The target was a DUF3291 domain-containing protein from Streptomyces.

Target sequence: MPTLGWITPNPAPPHQQVFVMASRFELKSLSDVPKFLIKSLSSWSQVKKARGAYGASLIAQPFKRVFYTLSAWEDRSTLYAYAKADPHGEAMRAMRPACRRSTFVYWEADSAQLPISWDEAKRRLDAKAREDAAPGDRAA

Starting nanobody, numbered sequentially along the chain: QVQLQESGGGLVQPGGSLRLSCAASGDVPSIQAVGWYRQSPGKQRELVATIFVVGLTLHVYSVKGRFTISRENAKNAWYLQMNSLKPEDTGVYYCHAIDSRLRDSWGQGTQVTVSS

A model of the two together, with the target as the first chain:
Amino acid sequence: MPTLGWITPNPAPPHQQVFVMASRFELKSLSDVPKFLIKSLSSWSQVKKARGAYGASLIAQPFKRVFYTLSAWEDRSTLYAYAKADPHGEAMRAMRPACRRSTFVYWEADSAQLPISWDEAKRRLDAKAREDAAPGDRAA
Amino acid sequence: QVQLQESGGGLVQPGGSLRLSCAASGDVPSIQAVGWYRQSPGKQRELVATIFVVGLTLHVYSVKGRFTISRENAKNAWYLQMNSLKPEDTGVYYCHAIDSRLRDSWGQGTQVTVSS
């Protein structure tokens, strides 16, 4: 199972709040996997150079058609600037039809908590996915 | 554009081995991934294995441990080594390439038949 381990494109200052995003993509077909991986590697190259990126990691489970991303940012606006910029923006538009499900979760963390563990990220993604699966019972 | 030509198919007994070859010509430097797909009669074409230009390989679960995809850089050639072949591996095997613009190129296919 290919994993791109945690990288630190820019060092985060100590005692700083950082904006964290995790995602899980499930593809419709195994035939979609090779193109999704190619686009993921392009986005990986983009994040290595992204302003305000404090960390990133990726897990690919290609035979299950599942992909996970995890990244930490200076703030929400730096993440959104990265997300809209090509090639990432183009990749997401091109691959949206291939996704059966997508789950996104966001939170804030102290920079001392970097790197974010995959156990924590997956726990939050699982909770979000359960919340999304119960549309008639969303009362907190 | 990339052109692909497969070879190495044939008839083999269960438990036997075959090595498929895929030769590429044209805009080979644009290739980002090469893979093998197979199609059994009455079924959709399905992914078997892919090798990416960065060296990562993927094999579907049903062939893991039995099939190995590889590349020979000097010859612009890719291979699928198929060991411990089973009757359910029977089908037409297609070489497939994805270029830097995500365009697909397909070979014409080579028949693999696994039978007693």
């Amino acid at each position: 199972m290919p994993t791109l381990g945690w990288i630190t494109p820019n060092p985060a200052p100590p005692h700083q709040q950082v904006f964290v995003m995790a995602s899980r993509f499930e593809l419709k077909s195994l035939s979609d996997v090779p193109k999704f991986l190619i686009k993921s590697l392009s986005s990986w190259s983009q994040v290595k150079k992204a302003r305000g990126a404090y960390g990133a990691s990726l897990i690919a489970q290609p035979f299950k058609r599942v992909f996970y991303t995890l990244s930490a940012w200076e703030d929400r606006s730096t993440l959104y600037a990265y997300a809209k910029a090509d090639p990432h923006g183009e990749a997401m538009r091109a691959m949206r039809p291939a996704c059966r499900r997508s789950t996104f979760v966001y939170w804030e963390a102290d920079s001392a908590q970097l790197p974010i563990s995959w156990d924590e990220a997956k726990r939050r993604l699982d909770a979000k996915a359960r919340e999304d699966a119960a549309p008639g019972d969303r009362a907190a | 554009q990339v052109q692909l030509q497969e070879s190495g198919g044939g008839l083999v007994q269960p438990g036997g081995s075959l090595r498929l070859s895929c030769a590429a010509s044209g805009d080979v430097p644009s290739i980002q991934a090469v893979g093998w797909y197979r199609q059994s009669p009455g079924k959709q074409r399905e992914l078997v294995a892919t090798i990416f230009v960065v060296g990562l390989t993927l094999h579907v679960y049903s062939v893991k441990g039995r099939f190995t995809i590889s590349r020979e850089n000097a010859k612009n050639a890719w291979y699928l080594q198929m060991n411990s072949l089973k009757p359910e591996d029977t089908g037409v095997y297609y070489c497939h390439a994805i270029d830097s613009r995500l365009r697909d190129s397909w070979g014409q296919g080579t028949q693999v038949t696994v039978s007693s």

All structures and binding outcomes described here were predicted by computer, not measured.

The first mutant combined Q32F in CDR1 with L56Y and L58V in CDR2, and was strongly disfavored by the calculation. Originally, Q32 lay against target I38, L56 grazed target P2 and L37, and L58 rested on target L37 and P62. The mutant could not be placed reliably on the target, and no single mutation could be blamed. The starting sequence remained the working design.

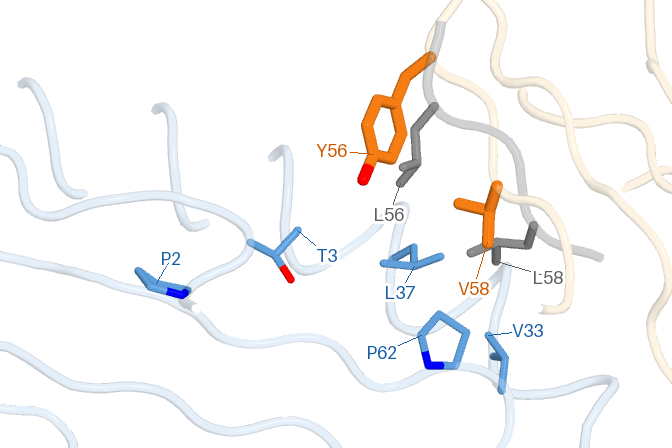
L58V and L56Y are shown near target P2, T3, V33, L37 and P62, with old side chains gray, new ones orange and target residues blue. Here and below, any dashes link polar atoms that lie close in one sampled model; a bond that most other predictions lack is treated as absent in the text.

A33V, L56I and I98L together gave a large predicted loss. Binder A33 had touched target I38, while I98 in CDR3 had fitted against target P34, K35 and I38. Extra bulk or altered branching may have spoiled the fit to this helix, but the mutant yielded no dependable complex to inspect.

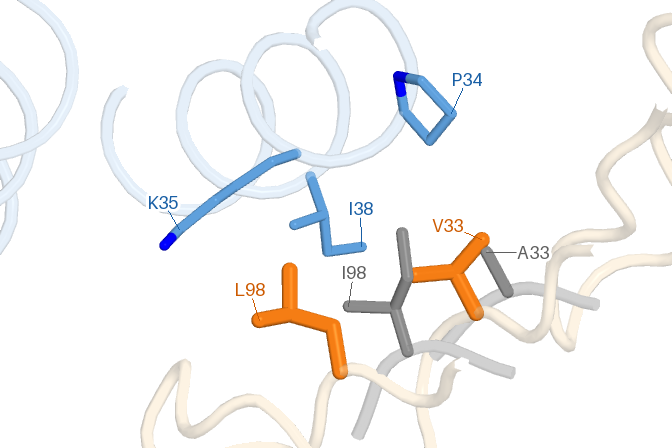
I98L and A33V are shown with target P34, K35 and I38.

Pairing V28I with L56I left predicted affinity about the same, and neither was kept. Binder position 28 made no lasting contact with either side chain, and position 56 lost only its faint contacts with target P2 and L37. This suggested that the preceding loss owed more to A33V, I98L or both than to L56I.

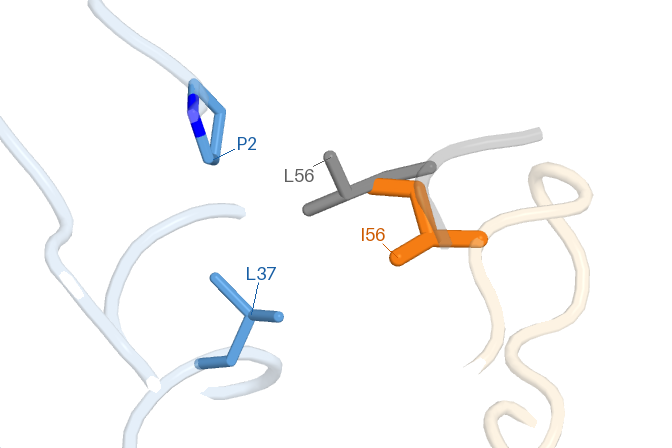
L56I is shown with target P2 and L37.

The combination of L56F, L58M and D104S was computed to be favorable. The larger ring of F56 packed against target M1, P2 and L37, while flexible M58 kept target P62 and exchanged L37 for V33 and F63. At binder position 104, a salt bridge to target K35 became a hydrogen bond. Framework Y37 also gained packing against target S31 and a hydrogen bond to its backbone. Broader nonpolar coverage plausibly helped, although the individual effects could not be separated. All three mutations entered the working design.

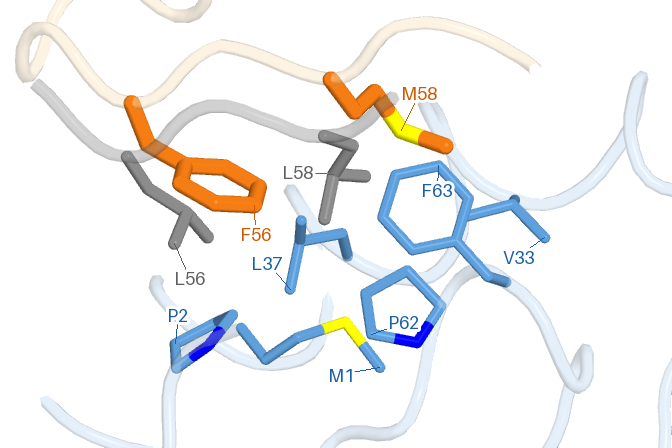
L58M and L56F are shown with target M1, P2, V33, L37, P62 and F63.

V54P in CDR2 lowered predicted affinity and was not adopted. The valine had only brushed target L41, yet the mutant had no reliable binding orientation. Proline restricts the backbone and lacks an amide hydrogen, so it may have distorted the loop.

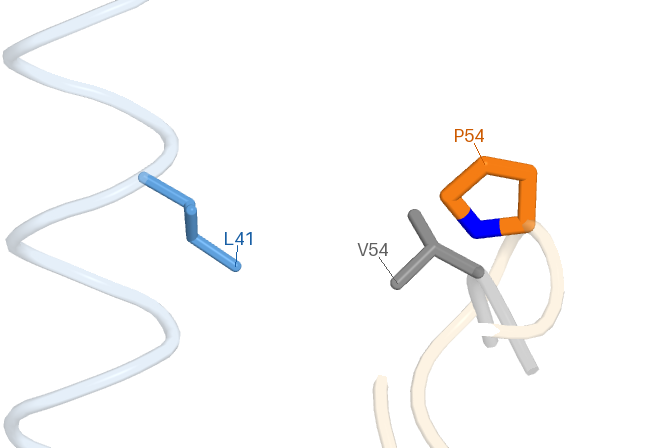
V54P is shown with target L41.

Q32R with L102F produced a predicted gain. R32 lay against target I38, as the glutamine had. In CDR3, F102 preserved a backbone hydrogen bond to target K35 and packing on I38, K39 and A91; it gave up packing on target K35 and M95 and reached S42. The flat aromatic ring may have suited this helical surface, but a contribution from the arginine could not be excluded. Both mutations were carried forward.

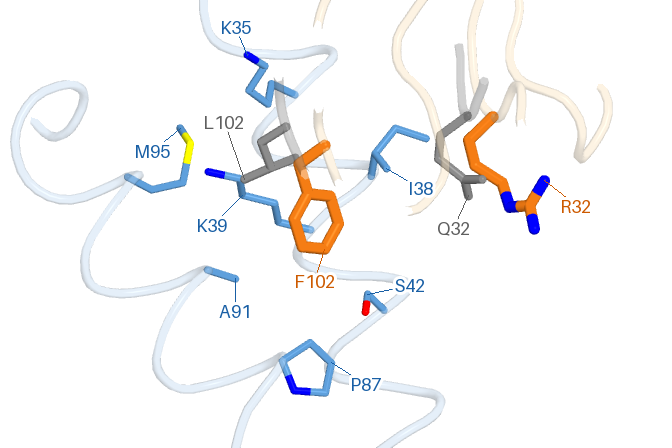
L102F and Q32R are shown with target K35, I38, K39, S42, P87, A91 and M95.

On this new working design, V54P was computed to be highly unfavorable. Neither valine nor proline made a lasting target contact, so direct contacts did not explain the result. An effect on loop shape remained plausible, and valine stayed.

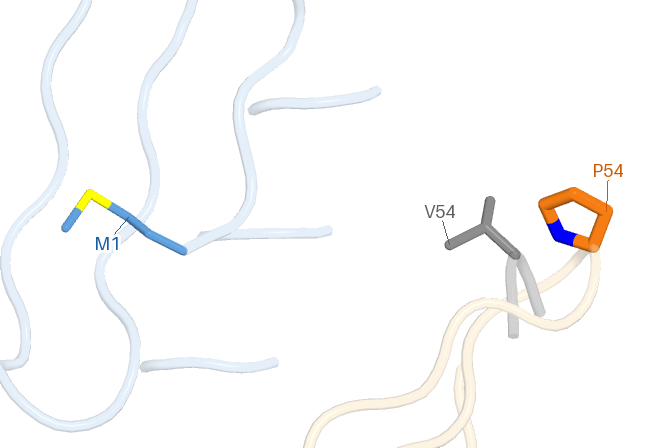
V54P is shown with target M1.

F52L in CDR2 was favored by the calculation. Leucine kept the contacts with target L37 and I38 but not P34. Nearby, binder V54 settled against target L41, while M58 lost target V33 and I98 lost target I38. The smaller side chain may have let CDR2 seat differently along the helix, trading some contacts for a better fit. L52 joined the working design.

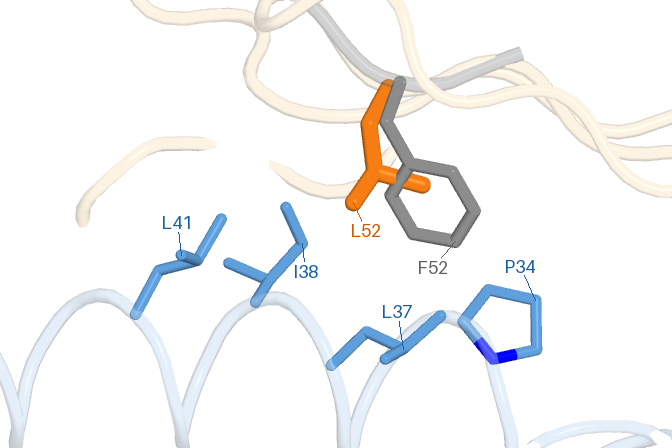
F52L is shown with target P34, L37, I38 and L41.

With L52 in place, V54P brought a large predicted loss and was discarded. Proline failed to keep the valine's packing against target L41. Since it had also been disfavored when there was no such contact to lose, a backbone constraint was the more consistent explanation.

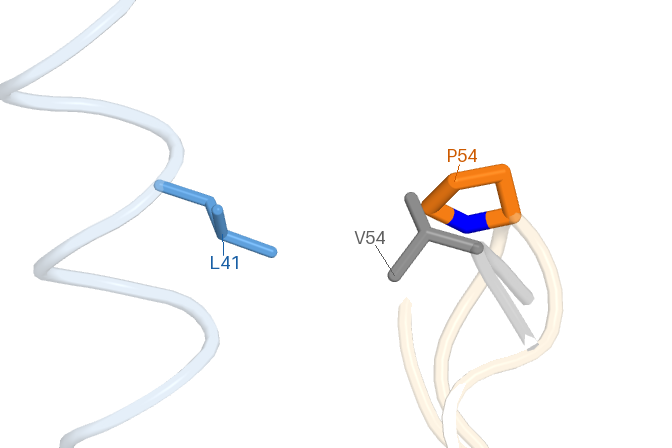
V54P is shown beside target L41.

V53T was computed to be roughly neutral and was not retained. Neither side chain engaged the target steadily, which may explain why a polar group was tolerated. Binder F102 picked up a contact with target P87, without evident benefit.

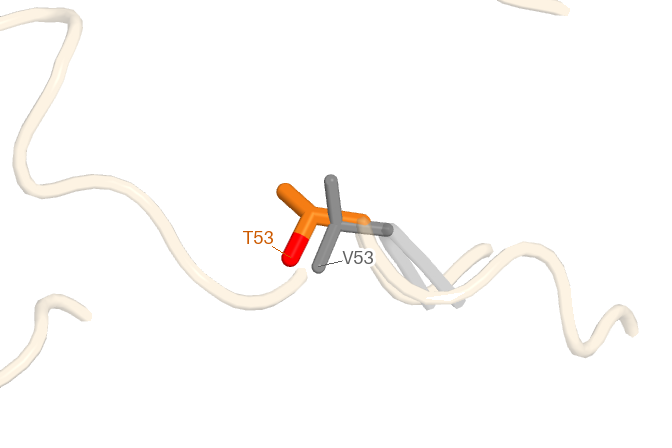
V53T is shown with no target residue close enough to be drawn.

For T50E, predicted affinity was much lower, and the working design was unchanged. Binder T50 had rested against target P34, and no trustworthy complex emerged with glutamate. A longer, charged side chain probably fitted poorly against the nonpolar proline ring, which could not compensate for burying a carboxylate.

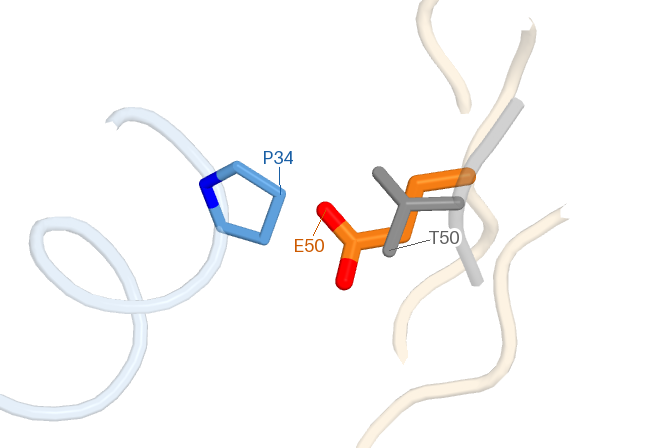
T50E is shown with target P34.

V54T made little difference to predicted affinity, so valine was kept. The contact with target L41 became marginal, while binder F56 regained packing against target P2. Threonine resembles valine in shape and retains an ordinary backbone, so its tolerance supported the idea that proline acted through loop geometry.

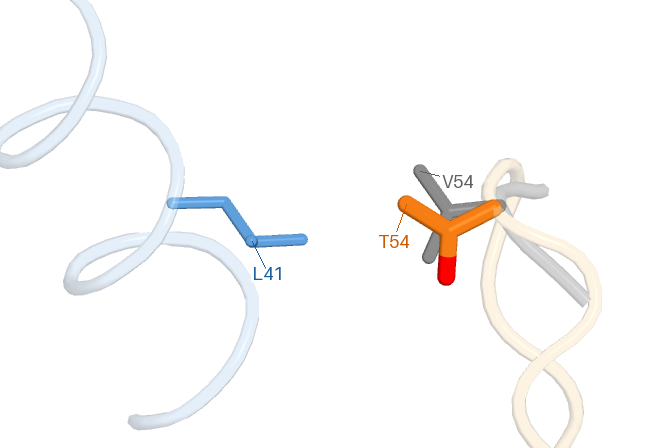
V54T is shown with target L41.

The double mutant V34L and V54P was strongly disfavored by the calculation. Binder position 34 had no steady target contact before or after, and P54 again lost target L41. In addition, F56 left target L37 and S104 lost its hydrogen bond to target K35, although I98 regained target I38. Proline alone could have accounted for the outcome, leaving the effect of V34L unknown. Neither was kept.

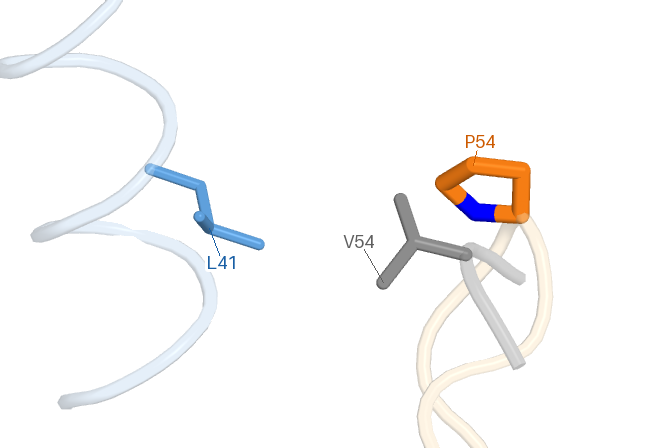
V54P is shown next to target L41.

Combining V54P, I98A and R103D led to a large predicted loss. In the working design, V54 met target L41, I98 met target P34 and K35, and R103 had no stable target partner. Alanine would be expected to remove much of the packing at position 98, but the mutant could not be positioned confidently, and the proline obscured any separate cost.

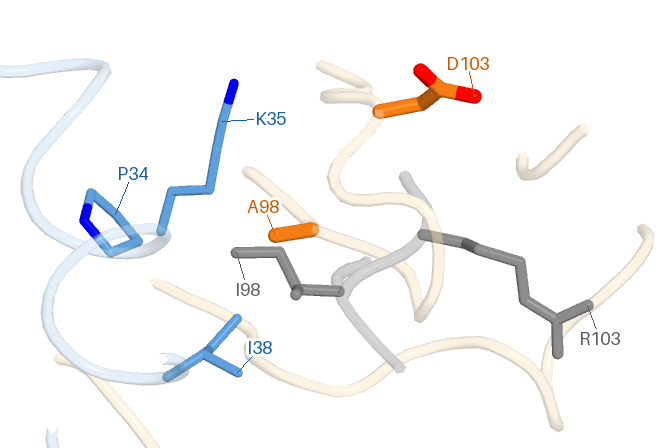
I98A and R103D are shown with target P34, K35 and I38.

A mutant carrying V53T, V54P and R103D was computed to be highly unfavorable and was also set aside. Of the three original residues, only V54 had packed on the target, at L41, and the mutant gave no reliable complex. V53T had been neutral alone, making proline the likeliest cause, though R103D was never tested separately.

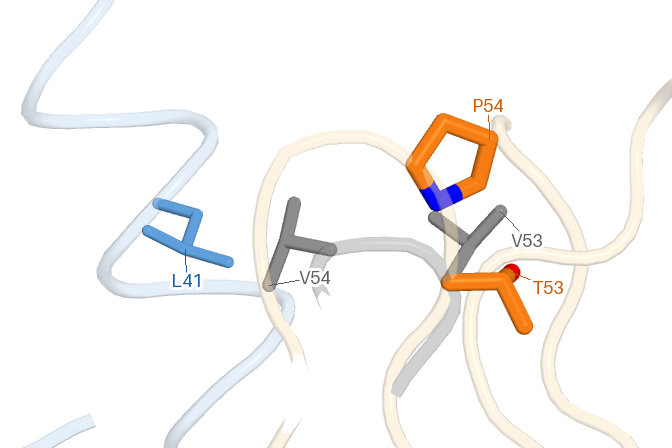
V54P and V53T are shown with target L41, with the mutant laid onto the working design's pose.

The best design overall carried Q32R, F52L, L56F, L58M, L102F and D104S. Its predicted affinity was much higher than that of the starting nanobody, and its interface was modelled with moderate confidence.

Final sequence: QVQLQESGGGLVQPGGSLRLSCAASGDVPSIRAVGWYRQSPGKQRELVATILVVGFTMHVYSVKGRFTISRENAKNAWYLQMNSLKPEDTGVYYCHAIDSRFRSSWGQGTQVTVSS

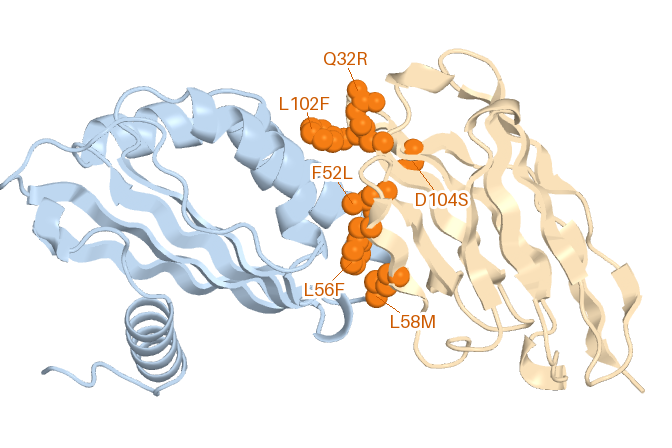
The whole final complex is shown with the target pale blue, the binder pale orange and the side chains that differ from the start as orange spheres.

Overall, the predictions favored a mostly nonpolar surface fitted to the target helix bearing P34, L37, I38 and L41. Compact binder residues A33 and T50 met target I38 and P34, respectively, and I98 lay against target P34 and K35. Leucine was preferred to phenylalanine at binder position 52, against target L37 and I38, and this was the only predicted gain traced to one mutation. Around that center, the calculation favored two sets of mutations. One placed aromatic F56 on target L37, flexible M58 on target P62 and F63, and S104 in a hydrogen bond with target K35, so a salt bridge there was not essential. The other placed R32 on target I38 and aromatic F102 on target I38, K39 and S42. The framework contributed too: Y37 and L47 hydrogen-bonded with target S31, L47 packed on target L30 and P34, and Y61 met target F63.

The predictions argued most clearly against glutamate at binder position 50 and proline at position 54, where valine or threonine served about equally. They also suggested caution in enlarging binder A33 or reshaping I98, although that evidence came only from combined mutations.